# Fitting a nanobody to an iron-sulfur cluster assembly accessory protein

How can a binder cover a surface that mixes oily side chains, exposed backbone and charges of both signs? That is the problem posed by this site on a bacterial iron-sulfur cluster assembly accessory protein, where a helix lies beside several strands.

Target sequence, possibly a single domain: MNIQLTKKAVEKVLQFMEAQSESQHLRLSVSGQTAKEYLYQFLLDQEVKESDILVPQESFSVLIQKDDQEKLHGATIDWIESVSGSGFHVENPNKPTNNLDSPIAIKVQEILDQDINPGVASHGGHIELLDVIDGRAYVKMSGGCQGCGSAQATLKGGVEQRIKQLVPEIQEVVDTTDHASGSNPYYSS

Starting nanobody: QVQLQESGGGLVQAGGSLRLSCAASGTTISKNYTGWYRQAPGKERELVASISGRSKTDYADSVKGRFTISRDNAKNTVYLQMNSLKPEDTAVYYCAVKKLKLLLNLSSKRYWGQGTQVTVSS

Structure prediction before any mutation:
Amino acid sequence: MNIQLTKKAVEKVLQFMEAQSESQHLRLSVSGQTAKEYLYQFLLDQEVKESDILVPQESFSVLIQKDDQEKLHGATIDWIESVSGSGFHVENPNKPTNNLDSPIAIKVQEILDQDINPGVASHGGHIELLDVIDGRAYVKMSGGCQGCGSAQATLKGGVEQRIKQLVPEIQEVVDTTDHASGSNPYYSS
Amino acid sequence: QVQLQESGGGLVQAGGSLRLSCAASGTTISKNYTGWYRQAPGKERELVASISGRSKTDYADSVKGRFTISRDNAKNTVYLQMNSLKPEDTAVYYCAVKKLKLLLNLSSKRYWGQGTQVTVSS
């Protein structure tokens, strides 16, 4: 297992560890993904579980889950500073795989581009296709559609009905806030 | 909200001394990294001295032995004692506090004061 940290990232990890009174490890998790990149979470953790890989560094260890090993192999952890705040960044040679090049996904994308998104744009909304897996179209709803409770649910239902009419292989449309229908690899809160 | 108020700057002859103060509100300096930075005309802002939440101090090589950072936790104030001042110490001095966030996702945010001018005449 090969994970590297820049000198700056090492210094920042040690600063976080100085703020704690107990020995800690740096936990790196893949918390989700977009169509193009993984999403990451960094925490300090003292507990090593059976499902973990412990990756030694000079001054501390990095914990990752065994299931994330292939996703994180060869990644470099850096520290990025900005005016709004600073945090860890992962430069990852590994990208999430998806089925957006499949014939079914292409049909769904065309319907979103030509039919659905023009209609929702008049209300400030946009629907991005993230993936198509096993008859499910995973989407991100943004702009005026986002977070509006019953309005969002009604829009999702209408989008789902329209897609199912035109692409019968699609059984369900799942957005990034939807826990239901089994696992959602694109879930984000 | 985090506010930092520097004081104690001014004009001083070479070899003299000044004590800068930074009073903080909206955060507790004893739990955060606090530091003094300076920026001379035409130069980048540089770290002069810092003190950690566990009182570990660090200094730029150019000021070691002449400057001392300290804090008073009861007054929520950090100080920079500047001795044996040289013309090259002339700059705007800024107080900064760096807050670390350890929950949900590791991150930090730095807050700056308005700056105080220190001018050292030859």
């Amino acid at each position: 297992m090969n994970i590297q940290l820049t000198k700056k990232a090492v210094e920042k990890v040690l600063q976080f560890m100085e703020a704690q009174s107990e020995s800690q490890h740096l936990r790196l998790s893949v918390s989700g993904q977009t169509a193009k990149e993984y999403l990451y979470q960094f925490l300090l953790d003292q507990e090593v579980k059976e499902s973990d890989i412990l990756v030694p560094q000079e001054s501390f260890s990095v914990l990752i889950q065994k299931d994330d090993q292939e996703k994180l192999h060869g990644a470099t952890i850096d520290w990025i500073e900005s005016v709004s705040g600073s945090g860890f960044h992962v430069e990852n040679p590994n990208k999430p795989t998806n089925n957006l090049d499949s014939p079914i996904a292409i049909k769904v994308q065309e319907i979103l581009d030509q039919d659905i998104n023009p209609g929702v744009a008049s209300h400030g909304g946009h629907i991005e296709l993230l993936d198509v897996i096993d008859g499910r179209a995973y989407v991100k709803m943004s702009g005026g559609c986002q977070g509006c409770g019953s309005a969002q649910a009604t829009l999702k239902g209408g989008v789902e009905q329209r897609i199912k009419q035109l692409v019968p292989e699609i059984q369900e449309v799942v957005d990034t806030t939807d826990h239901a229908s089994g696992s959602n690899p694109y879930y984000s809160s | 909200q985090v506010q930092l108020q520097e004081s104690g700057g001014g004009l001083v002859q070479a070899g003299g001394s000044l004590r800068l103060s930074c009073a903080a509100s909206g955060t507790t300096i004893s739990k955060n990294y606090t530091g003094w930075y300076r920026q001379a005309p035409g130069k980048e802002r540089e770290l002069v001295a810092s003190i950690s939440g566990r009182s570990k101090t660090d200094y730029a090589d150019s000021v070691k032995g002449r400057f001392t950072i300290s804090r008073d936790n009861a007054k929520n104030t950090v100080y920079l004692q500047m001795n044996s001042l040289k013309p090259e110490d002339t700059a705007v001095y800024y107080c900064a506090v760096k807050k670390l966030k350890l929950l949900l996702n590791l991150s930090s945010k730095r807050y700056w004061g308005q700056g105080t001018q220190v001018t050292v005449s030859s």

All structures and changes in binding here are computed predictions, not measurements. Numbering is sequential along each chain, not by an antibody scheme. Each variant is built on and compared with the best design so far, called the parent. Edits are always in the nanobody.

## 1. Leu100Phe

What happens when Leu100, in the CDR3 loop, becomes aromatic?

Result: Leu100Phe is disfavored by the calculation. Leucine rests against Phe16 on the target's helix, while the variant has no reliable placement. A rigid ring may fit this space less well than leucine does.

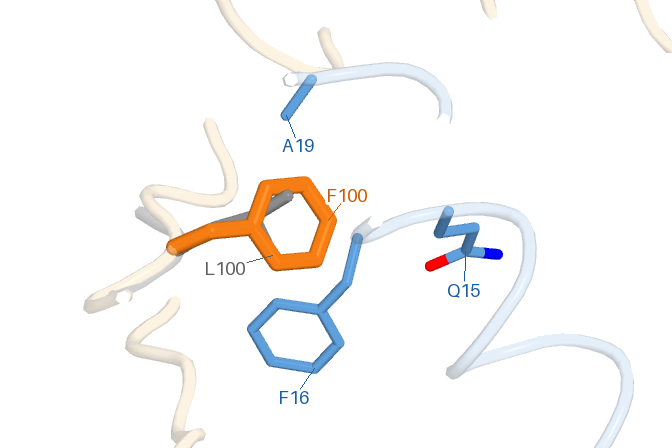
Leu100Phe near target Gln15, Phe16 and Ala19, with the old side chain gray, the new one orange and target residues blue. Here and below, any dashes link polar atoms that lie close in one sampled model; the text goes by what most predictions agree on, which may be fewer bonds.

## 2. Lys98Ser and Leu100Ile

How does CDR3 respond to losing a charge and rearranging a leucine's branch?

Result: The calculation disfavors the pair. Lys98 hydrogen-bonds to target Gln15 but lies near the like-charged Lys12. Serine removes that repulsion yet may be too short for the bond, while isoleucine changes the shape offered to target Phe16. The new pose is uncertain, and the two effects cannot be separated.

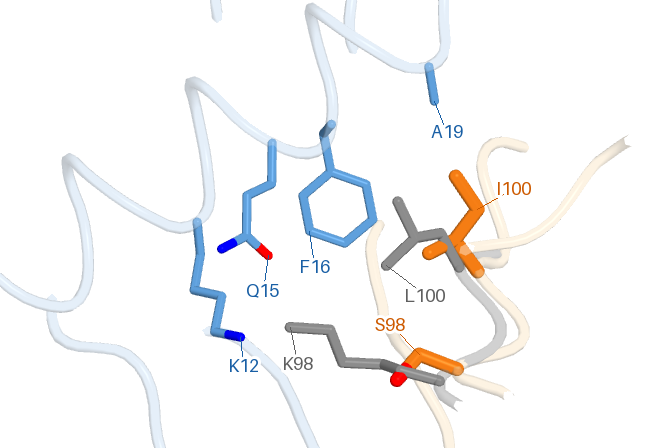
Leu100Ile and Lys98Ser with target Lys12, Gln15, Phe16 and Ala19.

## 3. Ser108Gly

What does removing this small CDR3 side chain do?

Result: Ser108Gly is disfavored. Serine lies against target Trp79 and forms a backbone-to-backbone hydrogen bond with target Ser86. No dependable pose emerges for glycine, which could keep that bond in principle but probably offers less packing and a looser loop.

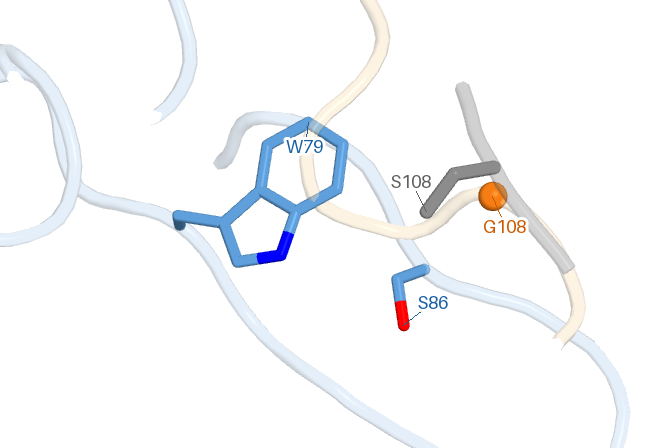
Ser108Gly laid onto the parent's pose, with target Trp79 and Ser86.

## 4. Tyr33Asp

How does a short acid compare with tyrosine in CDR1?

Result: The calculation disfavors Tyr33Asp. Tyrosine leans on target Gln15 and hydrogen-bonds to Glu18. The variant's contacts are unresolved, but aspartate would offer less nonpolar surface and bring a negative charge toward that glutamate.

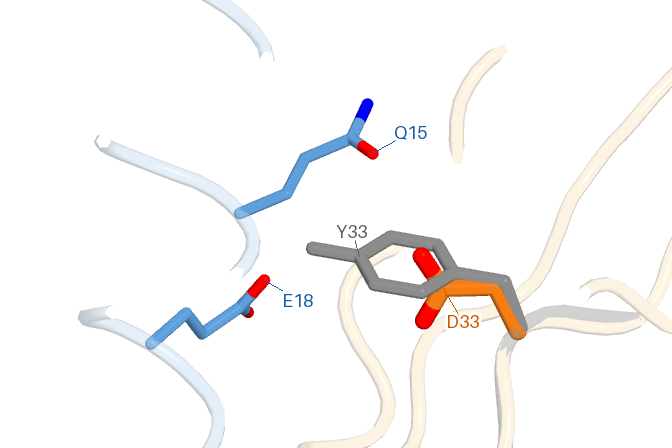
Tyr33Asp laid onto the parent's pose, with target Gln15 and Glu18.

## 5. Leu100Thr and Asn105Gly

What follows from shrinking two CDR3 residues at once?

Result: This variant is disfavored and cannot be placed with confidence. In the parent, Leu100 meets target Phe16, while Asn105 touches Gln41 and hydrogen-bonds to the backbone of Phe42. Threonine is less hydrophobic and glycine has no side chain, so either edit could be responsible.

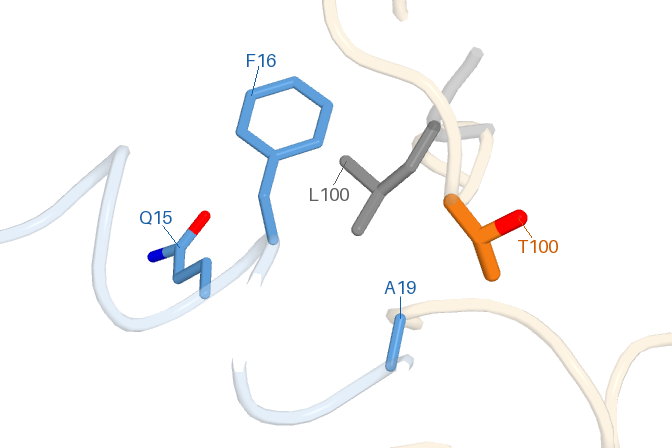
Leu100Thr laid onto the parent's pose, with target Gln15, Phe16 and Ala19.

## 6. Leu104Asp

What happens when an acid replaces this CDR3 leucine?

Result: Leu104Asp is favored by the calculation and becomes the parent. Both residues hydrogen-bond to target Gln41 through backbone, so the contacts do not explain the gain. A leucine doing little packing may simply be better replaced by something water accommodates.

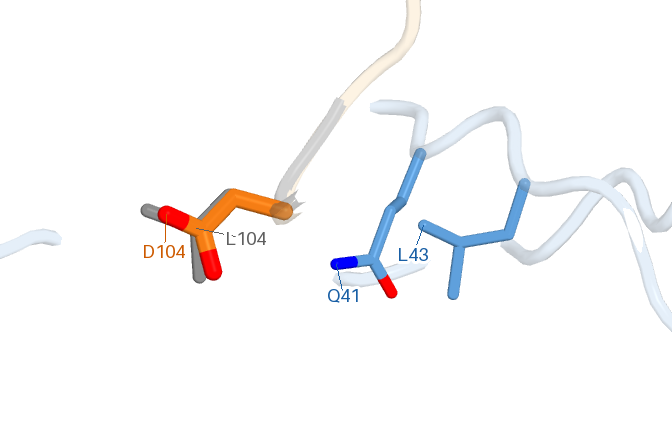
Leu104Asp with target Gln41 and Leu43.

## 7. Leu100Phe and Ser107Trp

How do two added aromatic rings fare in CDR3?

Result: The calculation strongly disfavors them. Leu100 sits against target Phe16, and Ser107 only grazes Phe16, Trp79, Ser86 and Gly87. With no trustworthy new pose, crowding is only a guess. Leu100Phe is already disfavored alone in an earlier parent, so tryptophan's share is unclear.

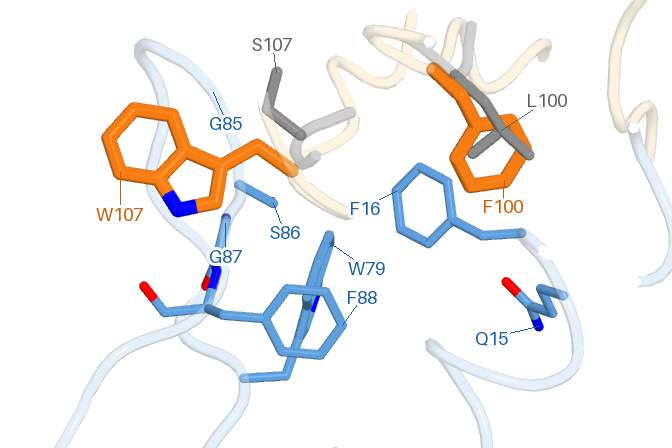
Ser107Trp and Leu100Phe laid onto the parent's pose, with target Gln15, Phe16, Trp79 and Gly85 through Phe88.

## 8. Leu103Pro

What does proline do at this point in CDR3?

Result: Leu103Pro is strongly disfavored, with no settled pose. Leucine only brushes target Leu43, so lost contact explains little. Proline restricts the backbone and removes its amide hydrogen, which may distort the loop that positions neighboring residues.

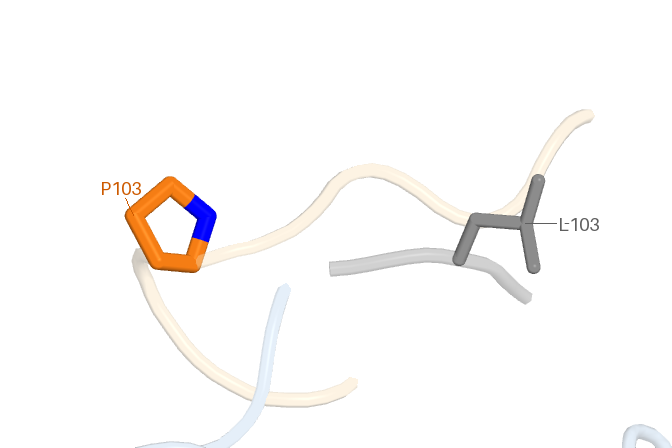
Leu103Pro laid onto the parent's pose, with no target residue close enough to draw.

## 9. Arg110Tyr

How does a neutral ring compare with this CDR3 arginine?

Result: The calculation weighs heavily against Arg110Tyr. Arginine forms a salt bridge with target Glu81, although it also lies near Lys12. The variant's placement is uncertain, but the ion pair, which tyrosine cannot form, seems to outweigh that repulsion.

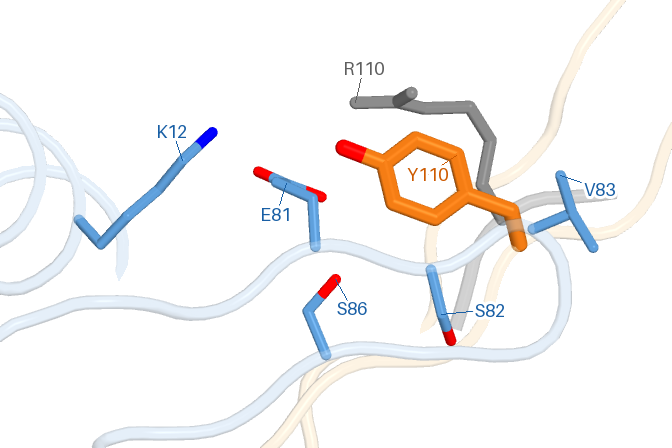
Arg110Tyr with target Lys12, Glu81, Ser82, Val83 and Ser86.

## 10. Leu102Gln

What happens when position 102 of CDR3 turns polar?

Result: Leu102Gln is strongly disfavored. Leucine covers target Phe16 and Gln20, whereas the variant finds no convincing pose. Placing an amide against the phenyl ring probably sheds water without enough compensation.

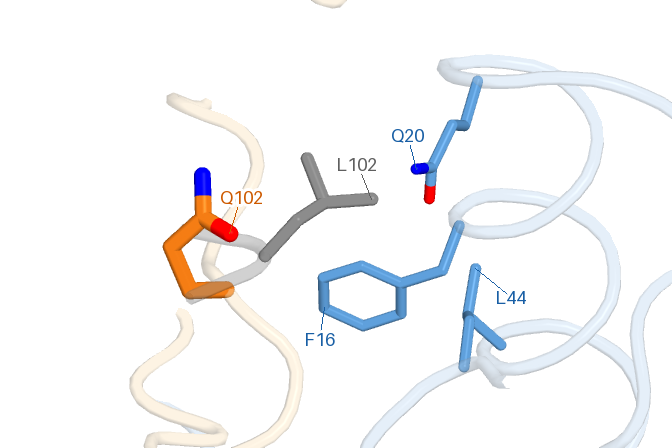
Leu102Gln laid onto the parent's pose, with target Phe16, Gln20 and Leu44.

## 11. Lys98Glu and Ser107Lys

What comes of reversing one CDR3 charge and adding another?

Result: The calculation favors the pair, and both edits carry forward. Position 98 gives up its hydrogen bond to target Gln15, but repulsion from Lys12 becomes a salt bridge. Lys107, like the serine before it, makes only glancing contact with target Phe16, Trp79, Ser86 and Gly87.

Elsewhere, nanobody Arg54 gains a hydrogen bond to target Ser21. Asp104 and Asn105 lose their contacts with target Gln41, and Leu106 loses its backbone bond to Phe42. The salt bridge is a plausible source of the gain, though neither edit is tested alone.

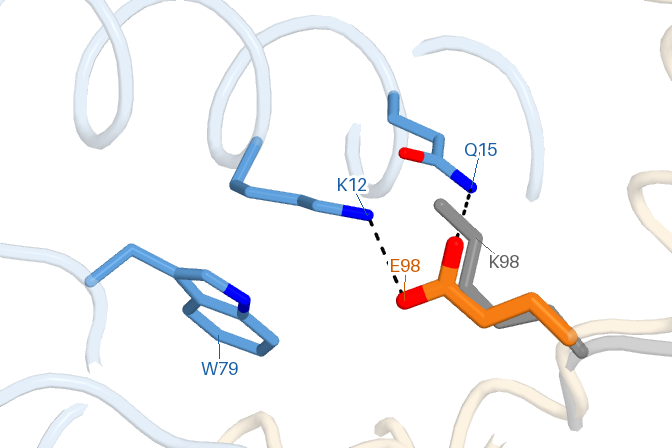
Lys98Glu with target Lys12, Gln15 and Trp79.

## 12. Leu106Tyr

How does a larger side chain with a hydroxyl fare here in CDR3?

Result: Leu106Tyr is strongly disfavored by the calculation. Leucine nestles among target Phe16, Phe42, Leu43, Leu44 and Phe88. Tyrosine keeps those neighbors and adds hydrogen bonds to Gln20 and the Leu44 backbone, while nanobody Arg54 loses its bond to Ser21. These contacts do not readily explain so large a drop; perhaps the pocket accepts extra bulk or polarity only at a cost.

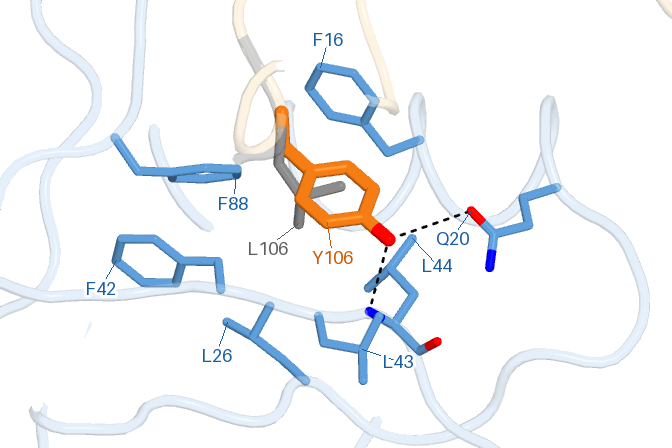
Leu106Tyr with target Phe16, Gln20, Leu26, Phe42, Leu43, Leu44 and Phe88.

## 13. Ser108Trp

What happens when a tryptophan faces the target's own tryptophan?

Result: The calculation strongly disfavors Ser108Trp and leaves its pose in doubt. Serine combines packing on target Trp79 with a backbone bond to Ser86, a close approach that an indole may obstruct. Since glycine is also disfavored, the position appears to suit a small side chain.

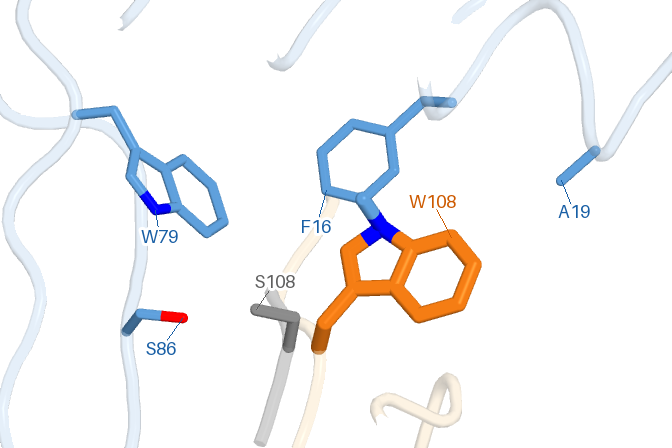
Ser108Trp with target Phe16, Ala19, Trp79 and Ser86.

## 14. Leu106Gln

How does a flexible amide compare with leucine at 106?

Result: Leu106Gln is strongly disfavored, and its contacts cannot be assigned. Glutamine would put a polar group where leucine meets three phenylalanines and two leucines of the target. Together with tyrosine, this suggests a pocket that prefers a wholly nonpolar occupant.

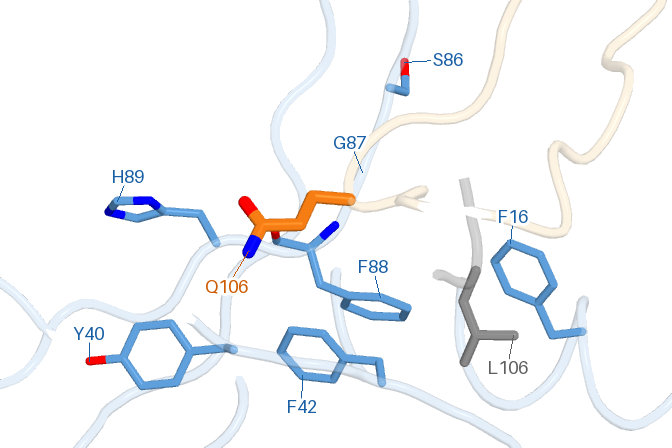
Leu106Gln laid onto the parent's pose, with target Phe16, Tyr40, Phe42 and Ser86 through His89.

## 15. Leu102Val

What does shortening this leucine by one carbon do?

Result: The calculation is essentially indifferent to Leu102Val, and the parent stays. Valine keeps the contacts with target Phe16 and Gln20. Set beside glutamine, it suggests that nonpolar character matters more here than exact length.

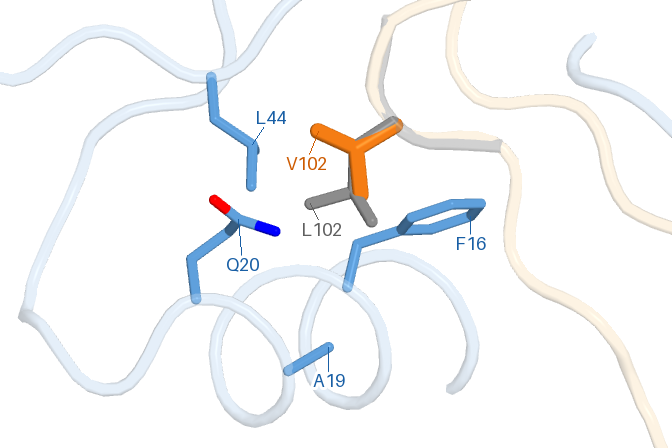
Leu102Val with target Phe16, Ala19, Gln20 and Leu44.

## 16. Tyr33Ile

How does a branched aliphatic residue compare with the CDR1 tyrosine?

Result: Tyr33Ile is favored by the calculation and is kept. In this parent, tyrosine packs against target Gln15 without its earlier hydrogen bond to Glu18. Isoleucine makes the same contact, so the reason is unclear. It may preserve nonpolar packing more compactly, something aspartate could not offer.

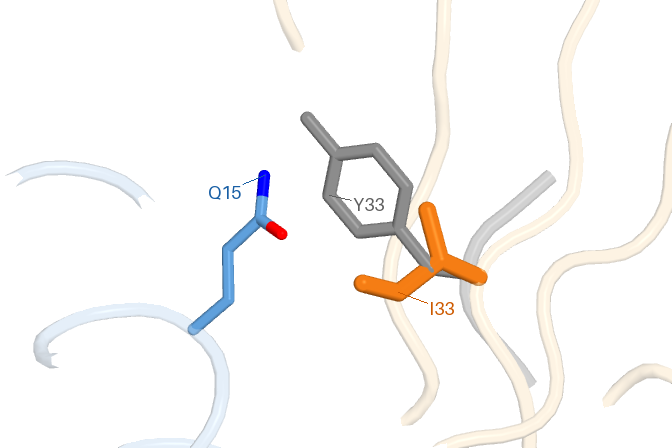
Tyr33Ile with target Gln15.

## What the predictions favor at this site

The best design carries Tyr33Ile, Lys98Glu, Leu104Asp and Ser107Lys. It is strongly favored over the starting nanobody, although its predicted interface is only moderately confident.

Final nanobody: QVQLQESGGGLVQAGGSLRLSCAASGTTISKNITGWYRQAPGKERELVASISGRSKTDYADSVKGRFTISRDNAKNTVYLQMNSLKPEDTAVYYCAVEKLKLLDNLKSKRYWGQGTQVTVSS

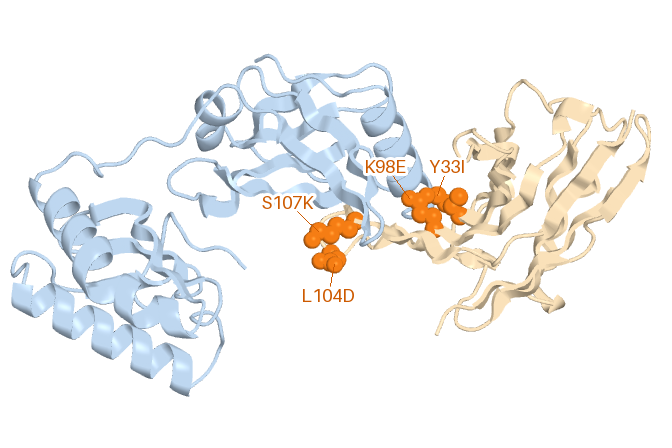
The final complex, with the target pale blue, the nanobody pale orange and side chains that differ from the start as orange spheres.

The predictions favor nonpolar side chains around target Phe16: leucine at nanobody position 100, leucine or valine at 102, and leucine at 106, which also reaches the strands. Isoleucine at 33 suits target Gln15, and aspartate is preferred to leucine at 104.

Around this core, the favored design pairs opposite charges, with nanobody Glu98 facing target Lys12 and Arg110 facing Glu81. Nanobody Ser108 and Asn105 hydrogen-bond to the target backbone at Ser86 and Phe42. In CDR2, Ser52, Arg54 and Lys56 gather around target Glu18, though no variant tests them.

The predictions advise against phenylalanine at 100, glutamine at 102 or 106, tyrosine at 106 or 110, aspartate at 33, proline at 103, and glycine or tryptophan at 108. Overall, they favor moderately sized aliphatic groups and matched charges over added aromatic bulk.